Designing a minibinder against a DUF1433 domain-containing protein

The target is a DUF1433 domain-containing protein from Listeria floridensis.

Target sequence: MKNQEKELIQEQKPRIEKFLNYNFNNIKSISLTNTYTNPTGVVHIEGYINDDKKLWIDAAVSGKNGVEVVNVTNYIDDHYVKPQYRYKFKNVTDIETEEKAKKKESSSTTTPKKRTFSSRYLR

Starting binder sequence: MKEYFERRLETAERIVERYPGDEELRQLLNMFKRIYLSADDVEDYSDDLLADAVYLLDQIEERGAEN

Predicted complex (target, then binder):
Amino acid sequence: MKNQEKELIQEQKPRIEKFLNYNFNNIKSISLTNTYTNPTGVVHIEGYINDDKKLWIDAAVSGKNGVEVVNVTNYIDDHYVKPQYRYKFKNVTDIETEEKAKKKESSSTTTPKKRTFSSRYLR
Amino acid sequence: MKEYFERRLETAERIVERYPGDEELRQLLNMFKRIYLSADDVEDYSDDLLADAVYLLDQIEERGAEN
Repeated sequence: MKNQEKELIQEQKPRIEKFLNYNFNNIKSISLTNTYTNPTGVVHIEGYINDDKKLWIDAAVSGKNGVEVVNVTNYIDDHYVKPQYRYKFKNVTDIETEEKAKKKESSSTTTPKKRTFSSRYLR
Repeated sequence: MKEYFERRLETAERIVERYPGDEELRQLLNMFKRIYLSADDVEDYSDDLLADAVYLLDQIEERGAEN
């Protein structure tokens, strides 16, 4: 039970960090403390940010993709949300899709692929 | 499904506006909006996440009725 809780937290922590850092400013540290199961049957991971337990966070773990959004206390919403995401957050799946698209765009370069090592040794 | 959530959201927003000093209502509404407004198509979310969203709406309405 406790090992399964730690494994779930460790598995989902990258997704939680991605959501928080993408959508909010001033995320200095993220502490994940425990899990619980909602009356809906959905497992949630609880924690807090910035070494302040009053700045709590709560992430539902979807059975399909894991964590998609992280709920935060009103104070975090009021003060830390990036202005461009105030009315529409990006979920983790969309962030990942955007990151893949940016990698593809930035890897399309006009810089030559100069491979002179092989041309030096003819077969 | 979008029509359903839009109607529930309108009701929830009226409840929160009616009781502006109730920070728990505002908290619950923000938690619902974080789920609902983060997807272009809410049907892309799994049924369990959608059940959590409905649960938040139910809690807003229950707390509103208790005020």

All structures and outcomes here are computed predictions, not measurements, and real binding may differ.

The first mutant of the binder carries Q27→E/D48→E, and the predicted effect is strongly negative. In the starting design, Q27 on helix 2 rests against target W56, T73 and N74 and hydrogen bonds to the backbone of V72 and N74. Binder D48, on helix 3, bonds to the backbone of target G63. The mutant cannot be placed reliably, perhaps because glutamate lacks the amide's hydrogen bond donor at 27 or reaches too far at 48.

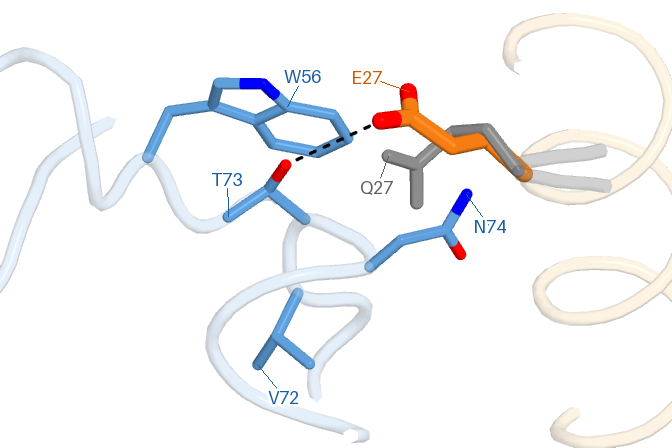
Q27→E is shown with the old side chain in gray, the new one in orange, and target W56, V72, T73 and N74 in blue. The close-ups each come from a single predicted structure, whose polar contacts are dashed; only those that persist from model to model count as bonds in the text.

For Q27→N/M31→Q, also made from the starting design, the predicted effect is positive. The shorter amide at 27 keeps its contacts with target W56, V72 and N74 but gives up T73. One helical turn along, methionine only leans on target N71, whereas glutamine also hydrogen bonds to it. That polar pairing may outweigh the loss of a bond between binder N30 and target N74, although neither mutation is tested alone. This becomes the best design so far.

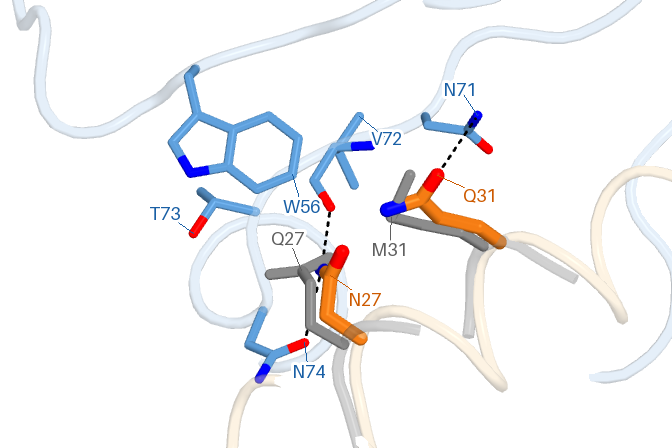
Q27→N/M31→Q is shown beside target W56, N71, V72, T73 and N74.

Q31→M/A51→I has a strongly negative predicted effect. Methionine forfeits the hydrogen bond to target N71, while binder N30 regains its bond to target N74. On helix 3, isoleucine presses against target T40, which alanine only grazes. The lost bond or crowding by the branched side chain could be responsible, but these modest changes do not readily explain so large a drop.

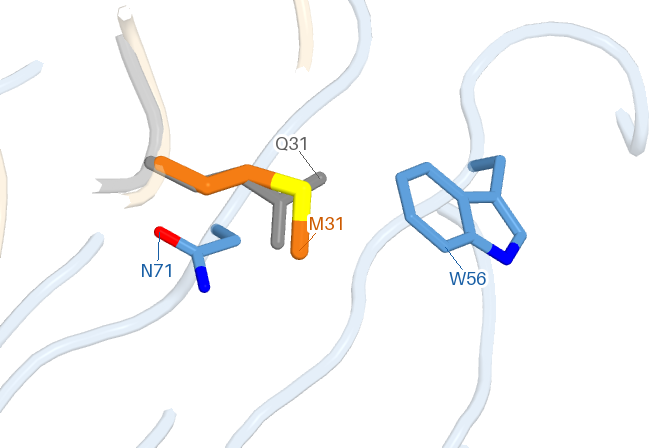
Q31→M is shown with target W56 and N71.

With R34→Y/A39→F, the predicted effect is again strongly negative. Binder R34, on helix 2, lies against target F19, V69 and F89, hydrogen bonds to N71 and forms a salt bridge with D77. Tyrosine offers a nonpolar surface but no charge, and phenylalanine adds bulk at a loop position that just brushes target K88 and N91. Either could explain why no dependable complex emerges.

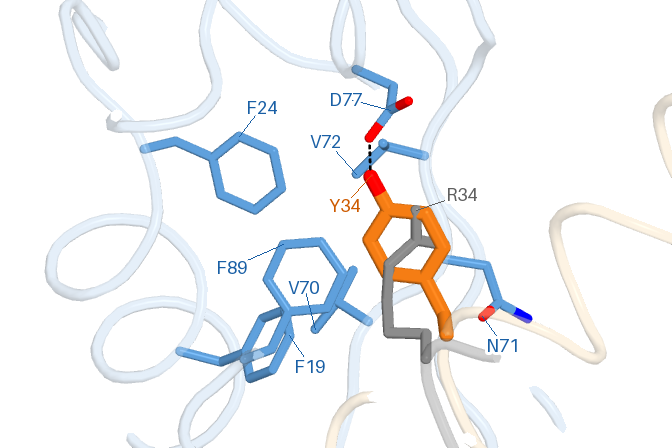
R34→Y is shown among target residues including F19, N71, D77 and F89.

The predicted effect of R26→L/L49→N is negative by a wide margin. R26 on binder helix 2 contacts target N74 and pairs with the charge of D78, as leucine cannot. On helix 3, L49 rests on target E68, and asparagine would offer less nonpolar surface there. The mutant's placement is uncertain, so both explanations are inferences.

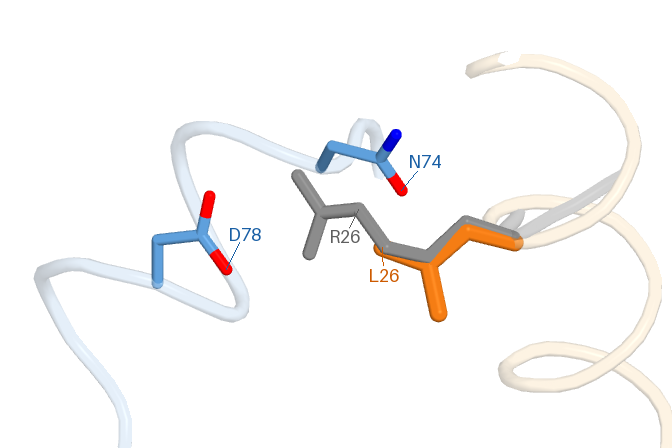
R26→L is overlaid on the earlier design's pose, near target N74 and D78.

E23→K/R34→F/I35→Q changes three residues of helix 2, with a strongly negative predicted effect. Binder E23 hydrogen bonds to target N74, and I35 makes only glancing contact with target V69. No reliable arrangement is found for their replacements. Phenylalanine at 34, like tyrosine, cannot form the salt bridge with target D77, though the charge reversal at 23 may also matter.

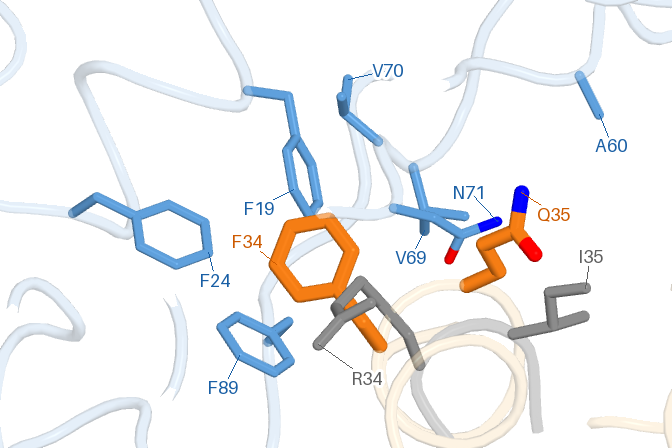
R34→F/I35→Q is overlaid on the earlier design's pose, with target residues including F19, V69, N71 and F89.

For Q31→T/S46→Y/Y55→M, the predicted effect is large and negative. The mutations touch separate patches: binder Q31 bonds to target N71, the loop residue S46 bonds to target S62, and Y55 on helix 3 covers target N38, P39 and T40. Threonine may be too short, tyrosine too bulky, or methionine a poor substitute for a flat ring. Without a trustworthy model of the complex, these possibilities remain open.

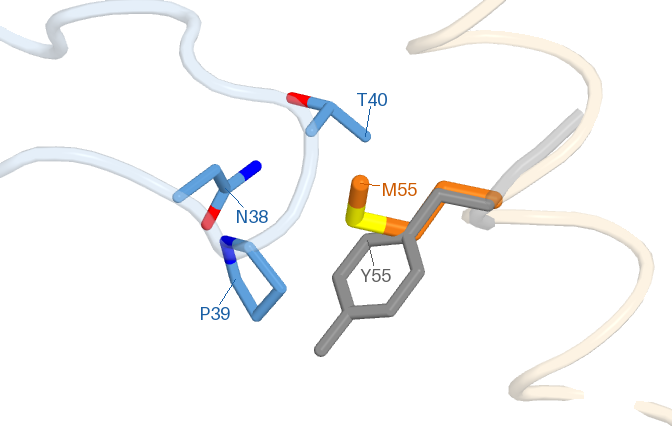
Y55→M is superimposed on the earlier design's pose, beside target N38, P39 and T40.

Q31→I/A39→I gives a strongly negative predicted effect. Isoleucine cannot reproduce the hydrogen bond from binder Q31 to target N71, and at 39 it enlarges a loop residue that scarcely meets the target. The binding geometry is unresolved, but the outcome is consistent with the amide at 31 being useful in this background.

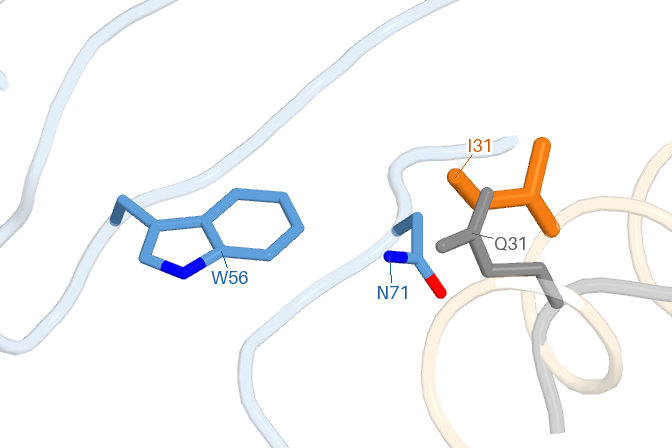
Q31→I is shown next to target W56 and N71.

When S38→K/Y45→R/D48→N is introduced, the predicted effect is strongly negative. Binder S38 contacts target F89 and N91, Y45 contacts target E68 and N91, and D48 bonds to the backbone of target G63. Every mutation makes the binder more positive, which may be unfavorable near target K64 and K88. The mutant has no well-defined position in which to check this.

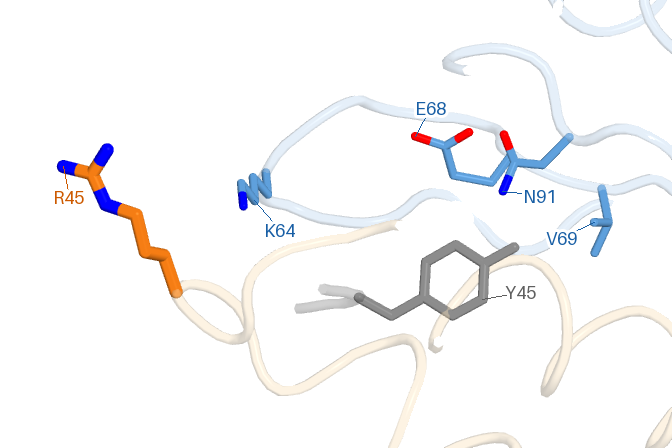
Y45→R is overlaid on the earlier design's pose, with target K64, E68, V69 and N91.

E23→N/S46→E also has a large negative predicted effect. Asparagine shortens a binder side chain that reaches target N74, while glutamate replaces the small hydroxyl that bonds to target S62. Although target K64 is nearby as a possible charge partner, no convincing complex forms in the model. The reach of these polar side chains may be important.

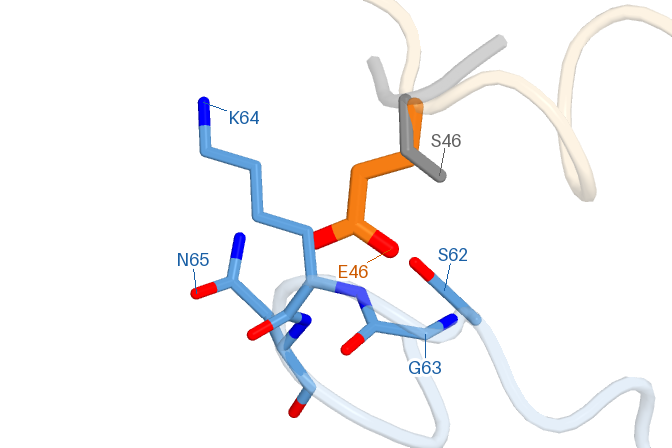
S46→E is placed on the earlier design's pose, beside target S62, G63, K64 and N65.

The predicted effect of A39→V/Y45→L is positive. Both residues lie in the binder loop between helices 2 and 3. Valine, like alanine, only skims target K88 and N91. Leucine gives up tyrosine's contacts with target E68 and N91 and makes no lasting ones of its own. Elsewhere, binder A51 settles onto target T40, while R34 loses target N71 and S38 loses target F89. The contacts do not explain the improvement. Both mutations are carried forward into the best design so far.

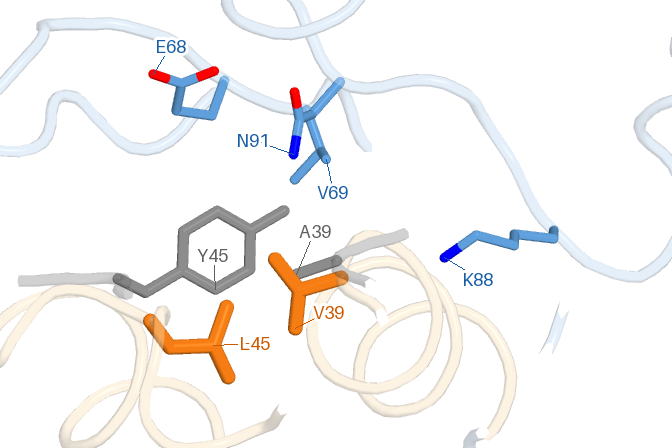
A39→V/Y45→L is shown with target E68, V69, K88 and N91.

Against this new background, K2→R/I35→H/Y55→K has a strongly negative predicted effect. Binder K2, on helix 1, has no persistent target contact and I35 has very little, but the ring of Y55 lies over target P39 and T40. Aromatic rings stack well on proline, so a flexible, charged lysine is a plausible cause. The mutant cannot be positioned with confidence, and the other mutations may contribute.

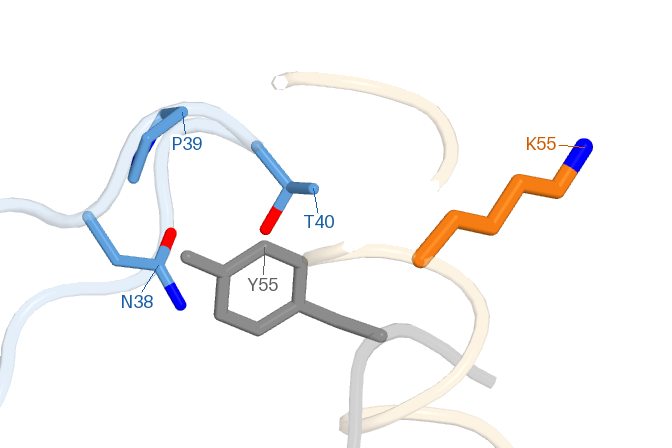
Y55→K is shown against target N38, P39 and T40.

For R34→N/D40→S, the predicted effect is heavily negative. The mutations remove the charges that pair binder R34 with target D77 and binder D40, in the loop, with target K88. Asparagine is also probably too short to cover target F19, V69 and F89. No clear binding arrangement remains.

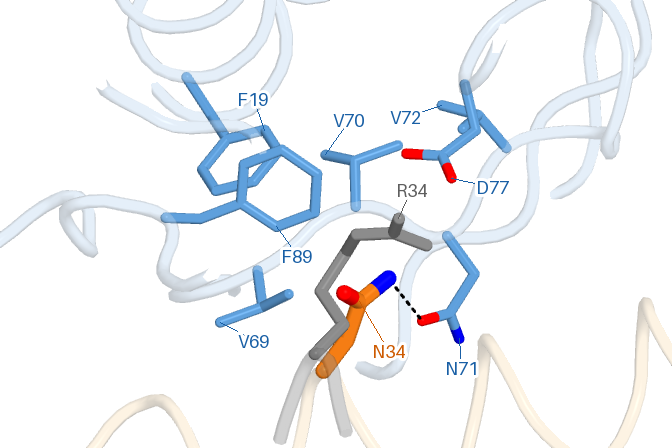
R34→N is shown among target residues including F19, V69, D77 and F89.

R34→K/D52→M produces a strongly negative predicted effect. D52 on binder helix 3 hydrogen bonds to target N38, T40 and H44, a polar cluster that methionine is poorly equipped to satisfy. Lysine keeps the charge at 34 but lacks arginine's broad, flat guanidinium group. Either loss might account for the mutant's uncertain placement.

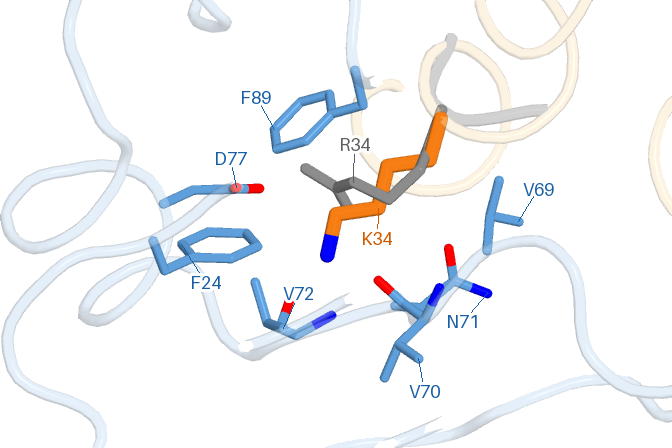
R34→K is overlaid on the earlier design's pose, near target residues including V69, D77 and F89.

With N27→Q/Q31→M/V39→A, the predicted effect is neutral. Q27 regains contact with target T73 and hydrogen bonds to it, M31 loses the bond to target N71, and A39 stays peripheral. Binder N30, R34 and L37 pick up contacts, while L49 leaves target E68, so gains and losses may cancel. This mutant is simply the starting design plus Y45→L, which suggests that leucine is beneficial by itself and that Q31 is not essential. The best design so far keeps N27, Q31 and V39.

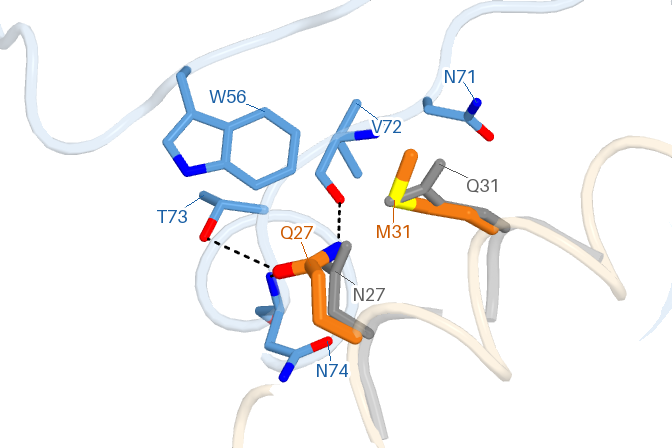
N27→Q/Q31→M is shown beside target W56, N71, V72, T73 and N74.

E23→Q/L49→Y/D52→E has a positive predicted effect. Where binder L49 meets only target E68, tyrosine lies against A60, S62, E68 and V69 and hydrogen bonds to the backbone of A60, E68 and V69. A ring tipped with a hydroxyl seems well suited to this mix of side chains and exposed backbone. Binder E52 preserves the bonds to target N38, T40 and H44 and, being longer, adds packing against H44 and A60. Q23 keeps the bonds to target N74. The new contacts point to helix 3, but no mutation is isolated, and all three enter the best design so far.

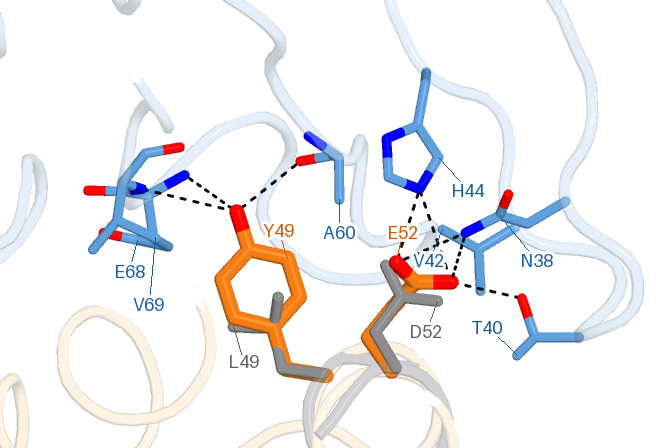
L49→Y/D52→E is shown with target N38, T40, V42, H44, A60, E68 and V69.

The predicted effect of R34→K/E52→D is strongly negative. Both charges are conserved, yet the model finds no reliable fit. Aspartate at binder position 52 served target N38, T40 and H44 in earlier designs, although never alongside Y49. Suspicion therefore falls mainly on lysine, which may be unable to cover target F19, V69 and F89 while also reaching D77.

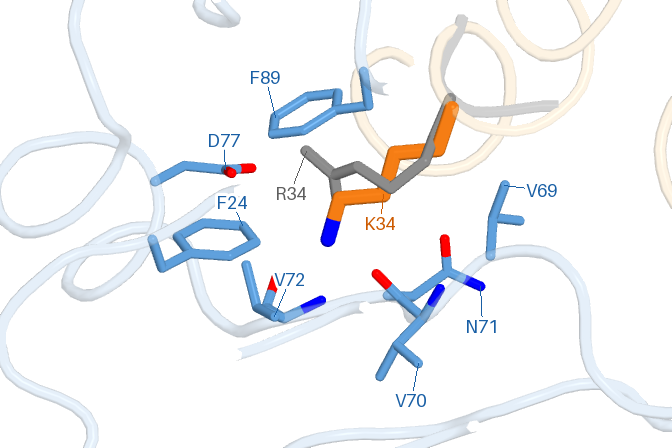
R34→K is superimposed on the earlier design's pose, with target residues including F24, V69, D77 and F89.

For V39→I/D48→T, the predicted effect is negative. Threonine still rests on target V42 and S62 but loses aspartate's hydrogen bond to the G63 backbone, and binder E52 no longer packs against target H44. Isoleucine at 39 hardly reaches target N91, so position 48 seems the likelier cause. Neither mutation is kept.

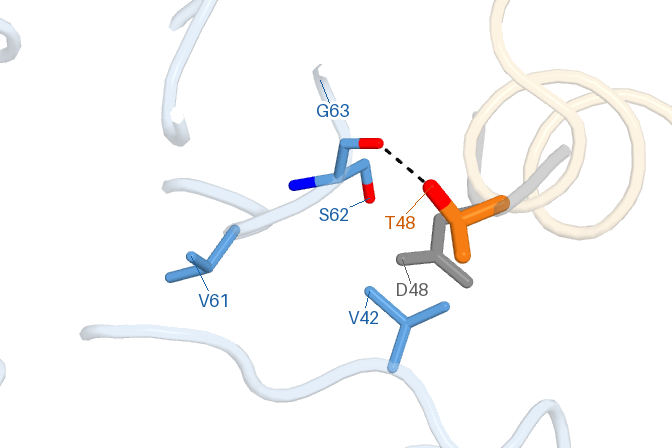
D48→T is shown beside target V42, V61, S62 and G63.

The best design overall carries E23→Q/Q27→N/M31→Q/A39→V/Y45→L/L49→Y/D52→E. Their combined predicted effect is strongly positive relative to the start, and the interface is modelled with confidence.

Final binder sequence: MKEYFERRLETAERIVERYPGDQELRNLLNQFKRIYLSVDDVEDLSDDYLAEAVYLLDQIEERGAEN

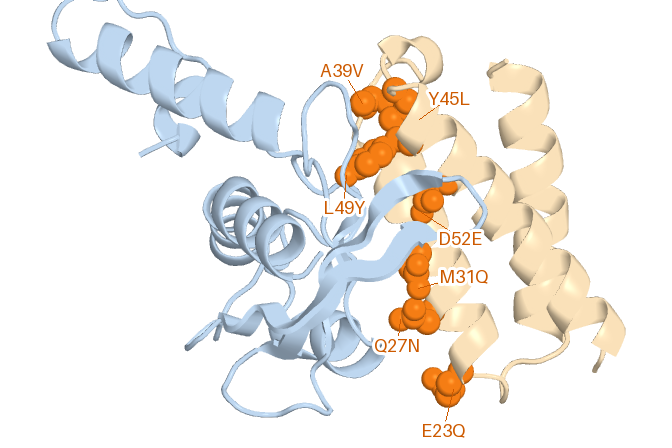
The whole final complex is shown with the target in pale blue, the binder in pale orange and the side chains that differ from the start as orange spheres.

The predictions favor a binder that engages this target through helices 2 and 3. On helix 2, they favor arginine at 34, spanning target F19, V69 and F89 and pairing with D77. Every mutant that replaces it fares far worse, even with lysine, though each also carries another mutation. Amides at binder positions 23, 27 and 31 suit the target stretch from N71 to N74, with glutamate at 23 or the Q27 and M31 pair also tolerated. Binder R26 and D40 supply complementary charges for target D78 and K88.

On helix 3, the predictions favor aspartate at 48 for the target's G63 backbone, tyrosine at 49 for the backbone around A60 and V69, glutamate at 52 for N38, T40 and H44, and tyrosine at 55 over P39. In the binder loop, they favor leucine at 45 and a small hydrogen bonding residue at 46. The changes to avoid, judging from mutations made in combination, are removing salt bridges, enlarging positions 46 and 51, and replacing D48 or Y55. Keeping a charge is not enough, since the length and shape of the side chain that carries it also appear to matter.